Target, a phasin family protein from Desulfofervidus auxilii: MKTVELWSRIKETFYKATEAIVEKTQKVAEKAKESTEKTKYKVEVKKLELNIAKKFAELGNKVYELHLKKGEENPLNQEEVKQILEEITNLDRELAQTQAVLEKKIEEEKKAMEQPAS

Starting antibody Fv, numbered sequentially along each chain: VH: EVQLQQSGVELVRAGSSVKMSCKASGYTFDADTINWVKQRPGQGLEWIGYNLPSLDVATYNEKFKGKTTLTVDKSSNTAYMQLRSLTSEDSAVYFCARHLANPGSEKKIYWGQGTTLTVSS VL: DIQMTQIPSSLSASLGDRVSISCRASQDISIYLNWYQQKPDGTIKLLIYFTDVLSSGVPSRFSGSGSGTDYSLTISNLEQEDIATYFCQQSYSNYWTFGGGTKLEIK

Structure prediction before any mutation:
């Protein structure tokens, strides 16, 4: 199997895993009668986690290609690698922010259910 | 809380260059992005690009490649935008906007007050 | 490029009214839609991020909704201080694109 074909198969696996996790997350939320807005953020967190994993795999593939096929000793200085790192950094920021919003919505739902009689 | 202070009004001649600044005060993260936005008089907002200081890279809207250079001095927490070969089309208010990496921030994006650039022929 | 279409371009309403501003993206942008307020003096602040999350200090009469390609900002109980131009913006990609803006005036 050529390296290009292997990477194509890995990308397909991430695509299928994303679809499966999104579907499962929505089904679990439906069974628990979870709000549409909370489910939306749970789905985004899962998508971001998988997209980050895919970008790490892409980074590893690019470094392997540069090292093996082109003999590059400093792959971190290559523009292609810097672009992937930039994408990972931006995704990590979005994941942290989306998780914080999800946690806030979970806490707000908990407080609304626990309101004492006044 | 982060506050952004932009450099003052600029009046410059066509054909010259200008360099404007955006200084952050308060706590900031190296992974923040510093975005730049153009607004011509009576018009909407147009994204120019950003710096990502943690990787020492800048990313540009294709329209502004060749026109602009975005840099950051991390030691002074100041971002810079240079515009070159100025024409009357460059007369606008230029905003910086910092997209914060800290997940605990009360606001996710902070805007500077804008720098007004007037290009005279 | 992800294009953002914002309607209406201007809006005139009375104090106490409820108004809505529409923003449509050229592709699915998920939750990644922000709303900004630009006051007449030119200052800009974030009102709403992630479609429906109020930024700190924003009155609860502001609300956002939407998904996919269609989003809206609603202002209930319109007040004099709400005179401003409103912009939507997508952050789905690392490059930003803005709607054309909606200038809100009070009759």
């Amino acid at each position: 199997m050529k390296t290009v074909e292997l990477w194509s198969r890995i990308k397909e696996t991430f695509y299928k895993a994303t679809e499966a996790i999104v579907e499962k997350t929505q089904k679990v939320a439906e069974k628990a009668k979870e709000s549409t807005e909370k489910t939306k953020y749970k789905v985004e967190v899962k998508k971001l986690e998988l997209n980050i994993a895919k970008k790490f795999a892409e980074l590893g593939n690019k470094v392997y290609e540069l090292h093996l096929k082109k003999g590059e000793e400093n792959p971190l200085n290559q523009e292609e690698v810097k672009q992937i790192l930039e994408e990972i950094t931006n995704l990590d920021r979005e994941l942290a922010q989306t998780q914080a919003v999800l946690e806030k919505k979970i806490e707000e739902e908990k407080k609304a259910m626990e309101q004492p009689a006044s | 809380e982060v506050q952004l202070q932009q450099s003052g009004v600029e009046l410059v001649r066509a054909g010259s260059s200008v360099k404007m600044s955006c200084k952050a005060s308060g706590y900031t993260f190296d992974a923040d992005t510093i975005n730049w936005v153009k607004q011509r008089p009576g018009q909407g907002l147009e994204w120019i690009g950003y710096n990502l200081p943690s990787l020492d890279v800048a990313t540009y809207n294709e329209k502004f490649k060749g026109k602009t250079t975005l840099t950051v001095d991390k030691s002074s927490n100041t971002a810079y935008m240079q515009l070159r070969s100025l024409t009357s089309e460059d007369s606008a208010v230029y905003f910086c906007a910092r997209h914060l990496a800290n997940p605990g921030s009360e606001k996710k994006i902070y805007w500077g007050q804008g720098t007004t650039l007037t290009v005279s022929s | 490029d992800i294009q953002m279409t914002q309607i209406p371009s201007s809006l005139s309403a009375s104090l106490g009214d409820r108004v809505s501003i529409s923003c449509r993206a050229s592709q699915d942008i998920s939750i990644y839609l922000n709303w900004y307020q630009q006051k007449p003096d030119g200052t800009i602040k974030l009102l709403i991020y992630f479609t429906d999350v109020l930024s700190s200090g924003v009155p609860s009469r502001f609300s956002g909704s939407g998904s996919g390609t269609d989003y809206s900002l609603t202002i209930s109980n319109l007040e004099q201080e709400d005179i401003a131009t409103y912009f939507c913006q997508q952050s789905y990609s690392n490059y930003w694109t803005f709607g054309g803006g909606t200038k809100l005036e009070i009759k």

Every structure and binding outcome described here is computed rather than measured.

## Heavy L55M

Heavy L55M replaces a CDR-H2 leucine that rests against target Leu85 and Glu86. The mutation is predicted to diminish binding, so leucine stays. The model cannot place this variant reliably, but flexible methionine may fit the helix surface less well than branched leucine.

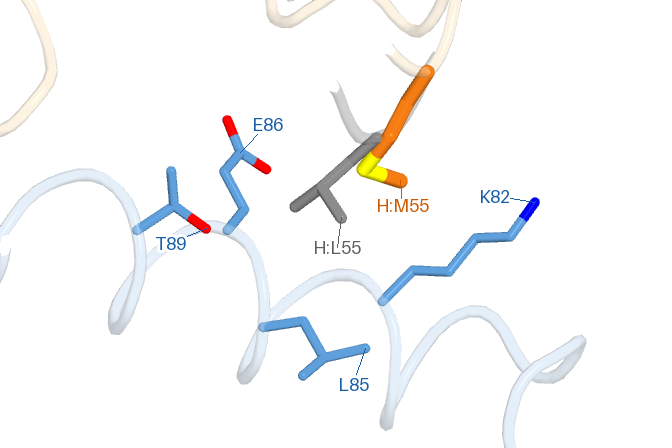
Heavy L55M laid onto the earlier pose, with the old side chain gray, the new one orange and target Lys82, Leu85, Glu86 and Thr89 blue. Only one of the repeated predictions is pictured each time, with dashes for its possible hydrogen bonds; the text counts only contacts that most of the models share.

## Heavy L55K

Heavy L55K puts a positive charge where the same leucine meets target Leu85 and Glu86. Computed binding goes down, and the starting design stands. No dependable pose emerges, though both replacements suggest that leucine's nonpolar, branched shape suits this spot.

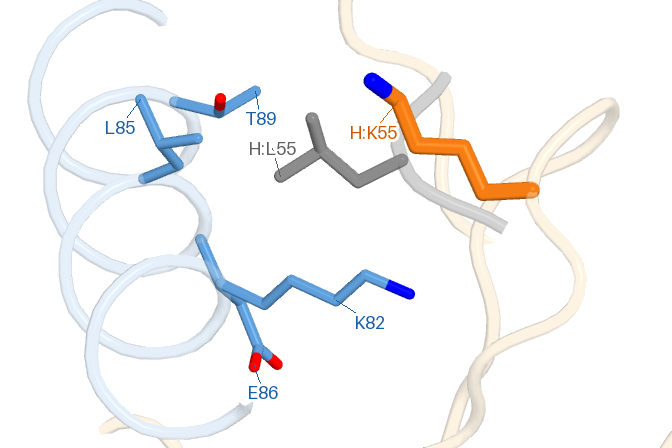
Heavy L55K laid onto the earlier pose, beside target Leu85 and Glu86.

## Heavy H99L

Heavy H99L changes a CDR-H3 histidine that only grazes target Arg93, Glu94 and Gln97. The variant scores above the starting design and becomes the best design so far.

Heavy Leu99 lies against target Arg93, probably because leucine suits the hydrocarbon stretch of an arginine side chain. Elsewhere, heavy Val57 gains contact with target Lys82 and light Tyr32 settles against target Glu44, while light Asn94 loses its hydrogen bond to target Asn90.

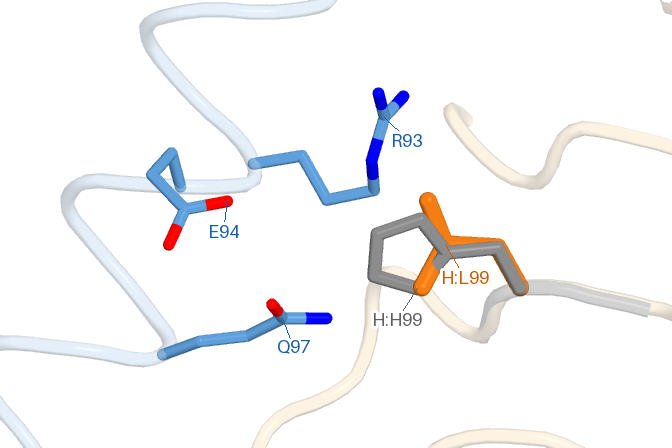
Heavy H99L with target Arg93, Glu94 and Gln97.

## Heavy F29S+L99R

Heavy F29S+L99R alters Phe29 in CDR-H1, which has no lasting target contact, and the leucine beside target Arg93. The pair is predicted to be very harmful and is dropped. The pose is uncertain: a new arginine could repel target Arg93, and losing phenylalanine could loosen CDR-H1, but their effects cannot be separated.

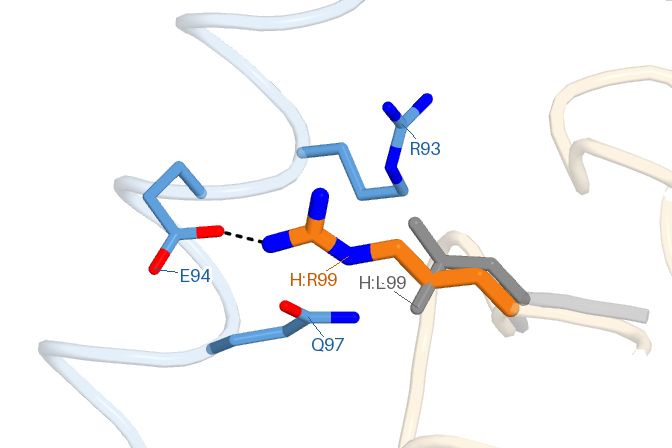
Heavy L99R with target Arg93, Glu94 and Gln97.

## Heavy L99S + light Y32A

Heavy L99S removes the leucine touching target Arg93. Light Y32A removes a CDR-L1 tyrosine that hydrogen-bonds to target Glu44 and leans on both Glu44 and Glu94. By the model, this variant is much less likely to bind, and it is set aside. It has no reliable pose; either smaller side chain might leave a gap in the interface.

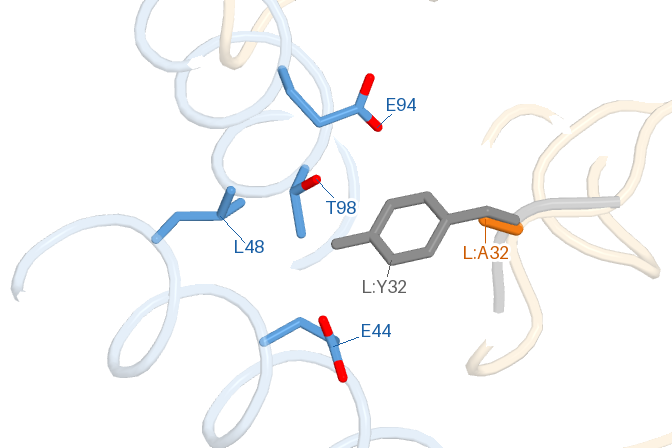
Light Y32A laid onto the earlier pose, near target Glu44 and Glu94.

## Light F50Q

Light F50Q replaces a CDR-L2 phenylalanine that contacts target Tyr41, Glu94, Gln97, Thr98 and Val101. It scores below the best design so far and is not kept.

Glutamine retains the packing and backbone hydrogen bond with target Tyr41 and adds hydrogen bonds to Glu94 and Thr98, but gives up the ring's other packing. Heavy Val57 and Leu100 also lose contacts, although light Asn94 regains its hydrogen bond. The new polar bonds apparently cannot replace a broad aromatic surface.

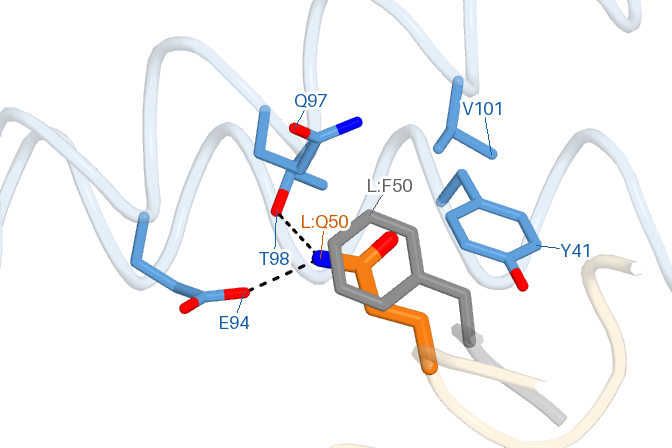
Light F50Q among target Tyr41, Glu94, Gln97, Thr98 and Val101.

## Heavy S54D+L100Y

Heavy S54D+L100Y changes Ser54, which brushes target Thr89, and Leu100, whose backbone hydrogen-bonds to target Gln97. Computed binding goes down sharply, and neither mutation is retained. Without a trustworthy pose, it is unclear whether the added charge, the added bulk or both are responsible.

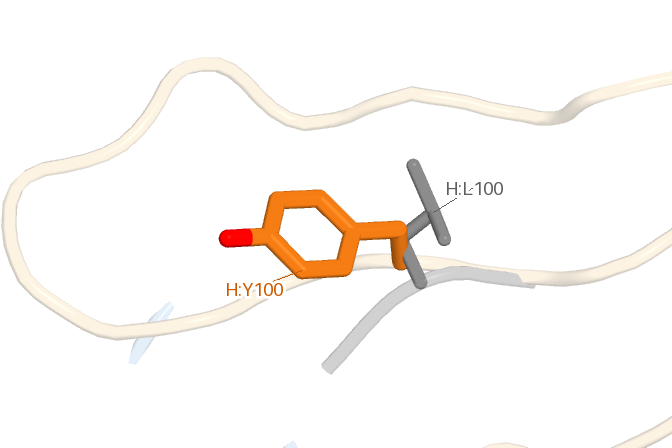
Heavy L100Y laid onto the earlier pose, with no target residue close enough to draw.

## Light I31F+D52N

Light I31F+D52N enlarges Ile31, which nestles against target Lys40, Tyr41 and Glu44, and neutralizes Asp52, which lies near the like-charged target Glu37. The pair is predicted to diminish binding greatly and is discarded. The model finds no convincing placement. Crowding by phenylalanine might outweigh any relief of repulsion, but neither mutation is tested alone.

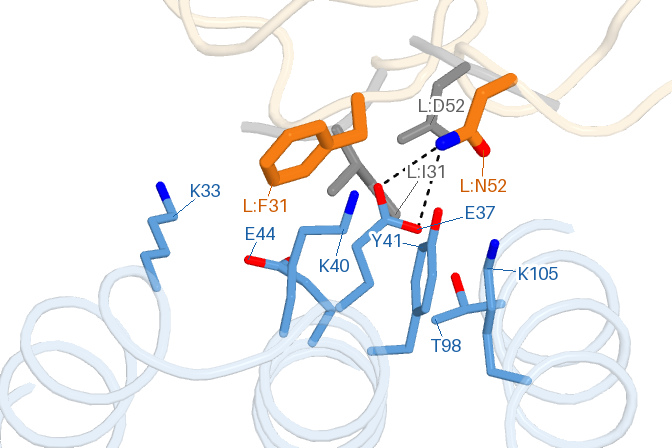
Light I31F+D52N with target Glu37, Lys40, Tyr41 and Glu44.

## Light F50Y+D52E

Light F50Y+D52E adds a hydroxyl to the ring lying among target Tyr41, Glu94, Gln97, Thr98 and Val101, and lengthens the acid near target Glu37. The combination is predicted to boost binding, and both mutations carry forward.

Light Tyr50 keeps the ring's packing and hydrogen-bonds to target Glu94, though its backbone bond to Tyr41 is lost. Light Glu52 remains near target Glu37 but forms a hydrogen bond with Tyr41 and a salt bridge with Lys105. Light Val53 loses contact with target Val101 in this comparison. Adding polar bonds while preserving the ring probably helps, though neither mutation can take sole credit.

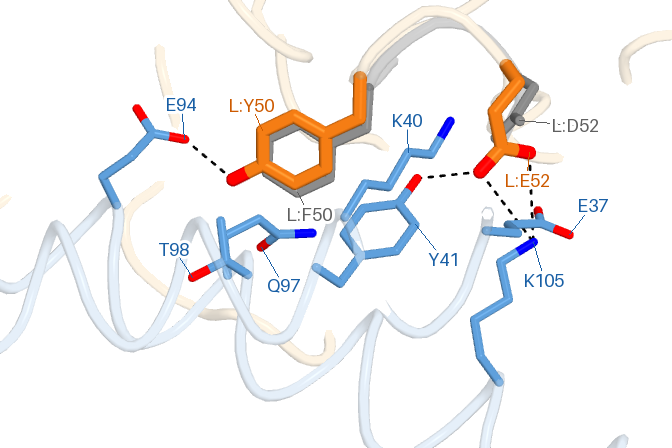
Light F50Y+D52E with target Glu37, Tyr41, Glu94 and Lys105.

## Light N94K

Light N94K replaces a CDR-L3 asparagine that touches target Asn90. Computed binding goes up, making this the best design so far. Light Lys94 trades that contact for a salt bridge with target Glu86. Lysine's reach and positive charge likely complement this acid, which already accepts hydrogen bonds from heavy Tyr50 and Thr59.

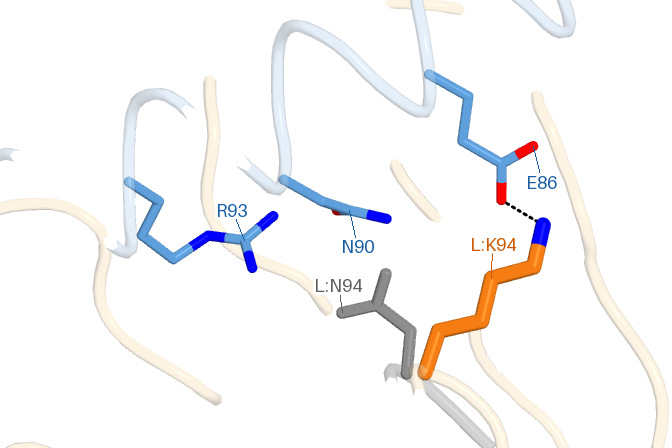
Light N94K with target Glu86, Asn90 and Arg93.

## Light I31E

Light I31E puts an acid in place of the isoleucine against target Lys40, Tyr41 and Glu44. The variant scores far below the best design so far, so isoleucine stays.

Light Glu31 and Glu52 both form salt bridges with target Lys40, but the isoleucine's packing disappears. So do the hydrogen bond from light Ser30 to target Glu44 and the packing of heavy Tyr50 against target Glu86. The salt bridges seem a poor exchange for a snug nonpolar fit.

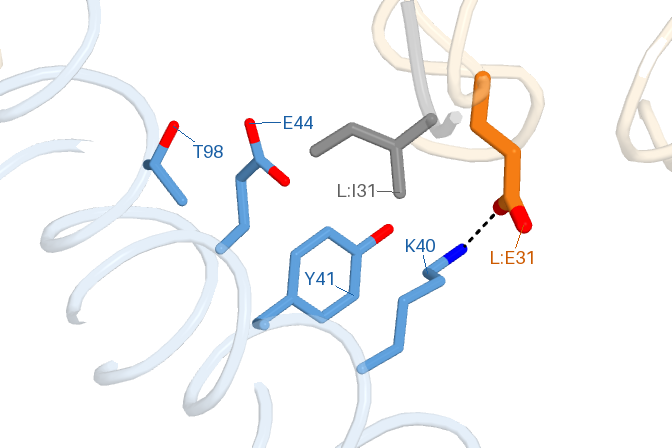
Light I31E with target Lys40, Tyr41 and Glu44.

## Light Y49S

Light Y49S shrinks a framework tyrosine that just reaches target Gln97 and Val101. It is predicted to be harmful and is left out.

Serine makes no consistent target contact. Light Tyr50 loses its packing with target Thr98, heavy Lys107 replaces heavy Lys108 in a salt bridge with target Glu94, and heavy Ser105 meets target Lys104. The ring at light position 49 may matter mainly by bracing the neighboring loops.

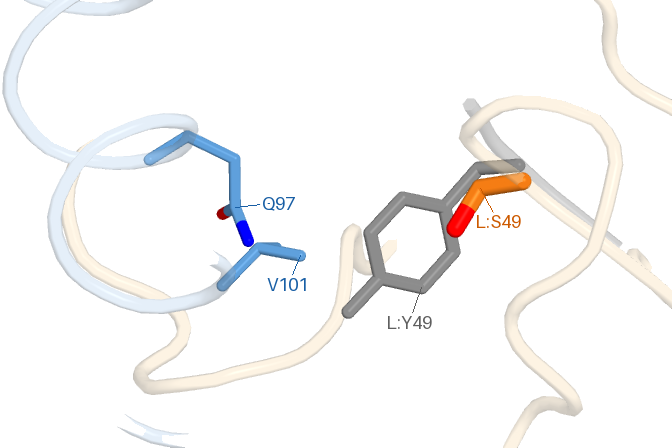
Light Y49S with target Gln97 and Val101.

## Heavy S54G + light Y95S

Heavy S54G + light Y95S changes a CDR-H2 serine and a CDR-L3 tyrosine, neither in steady contact with the target. By the model, the variant is far less likely to bind, and it is dropped. Its pose is unresolved, and contacts do not explain the result. Either mutation might unsettle a loop's shape.

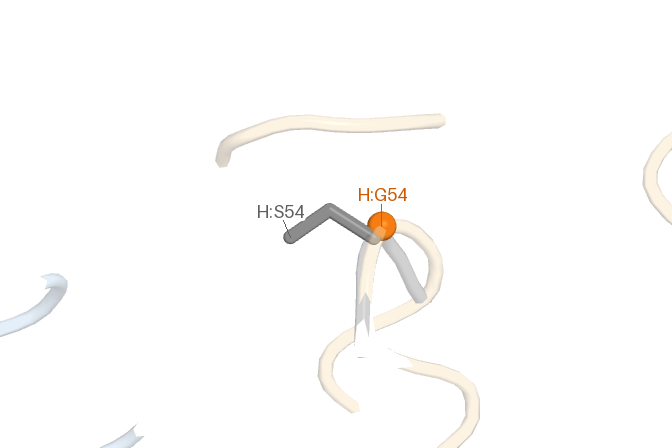
Heavy S54G laid onto the earlier pose, with no target residue close enough to draw.

## Heavy A101N

Heavy A101N enlarges a CDR-H3 alanine that sits against target Arg93. The mutation is predicted to be harmless but no real help, so alanine stays.

Asparagine keeps the same contact. Heavy Leu100 and Lys107 gain hydrogen bonds to target Gln97, the salt bridge with target Glu94 passes from heavy Lys108 to Lys107, and heavy Pro103 leaves target Ala96. These shifts may roughly cancel.

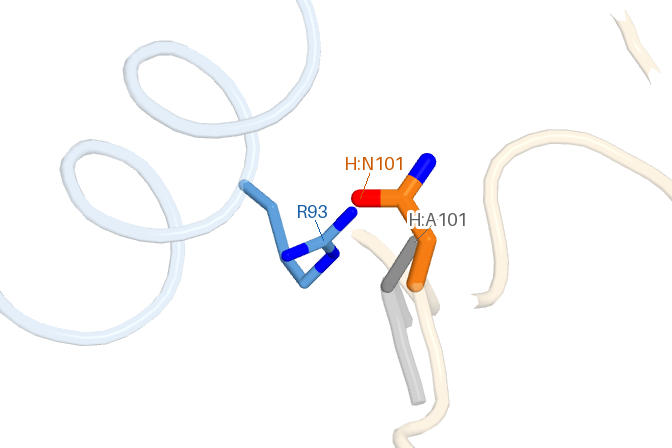
Heavy A101N with target Arg93.

## Light Y49F

Light Y49F removes the hydroxyl from the framework tyrosine at the edge of target Gln97 and Val101. Computed binding is essentially unchanged, and tyrosine is retained.

Phenylalanine lies more closely against both residues. Heavy Gly104, heavy Ser105 and light Tyr50 gain contacts, while heavy Ala101 and Pro103 lose some. Together with light Y49S, this suggests that the ring matters more than its hydroxyl.

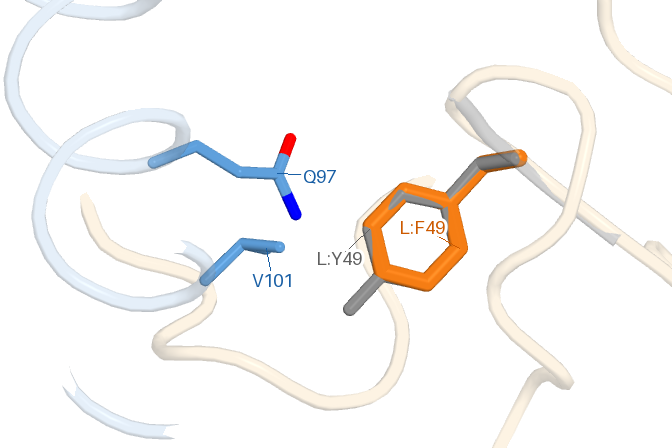
Light Y49F with target Gln97 and Val101.

## The final design

The best design overall combines heavy H99L with light F50Y+D52E+N94K. It scores far above the starting design in predicted binding, with moderate confidence in the modelled interface.

Final sequence: VH: EVQLQQSGVELVRAGSSVKMSCKASGYTFDADTINWVKQRPGQGLEWIGYNLPSLDVATYNEKFKGKTTLTVDKSSNTAYMQLRSLTSEDSAVYFCARLLANPGSEKKIYWGQGTTLTVSS VL: DIQMTQIPSSLSASLGDRVSISCRASQDISIYLNWYQQKPDGTIKLLIYYTEVLSSGVPSRFSGSGSGTDYSLTISNLEQEDIATYFCQQSYSKYWTFGGGTKLEIK

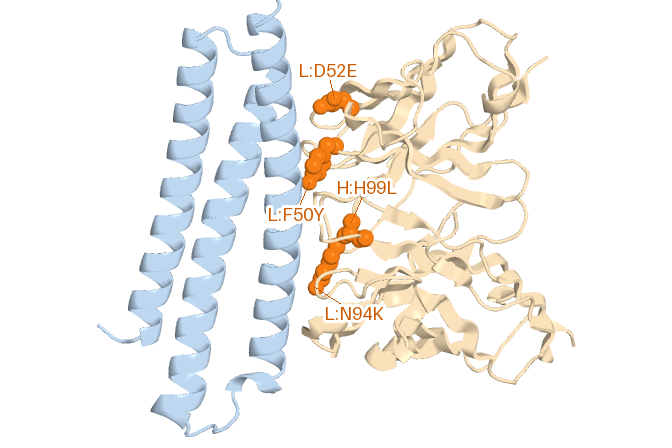
The final complex, with the target pale blue, the binder pale orange and the mutated side chains as orange spheres.

## What this target wants

Around target Leu85, Glu86 and Arg93, the predictions favor leucine at heavy positions 55 and 99, plus a lysine at light position 94 to pair with target Glu86. Heavy Tyr50 and Thr59 also hydrogen-bond to that acid, though neither is varied. Heavy position 101 accepts alanine or asparagine.

Across target Lys40 to Glu44 and Glu94 to Lys105, they favor isoleucine at light position 31 and aromatic rings at light positions 49 and 50. Light Tyr50 and Glu52 are favored as a pair, and light Tyr32 is probably worth keeping.

The predictions disfavor trading close packing for hydrogen bonds or salt bridges, and they suggest caution in shrinking aromatic residues, even those with little target contact. Polar bonds appear most useful when the existing nonpolar fit is preserved.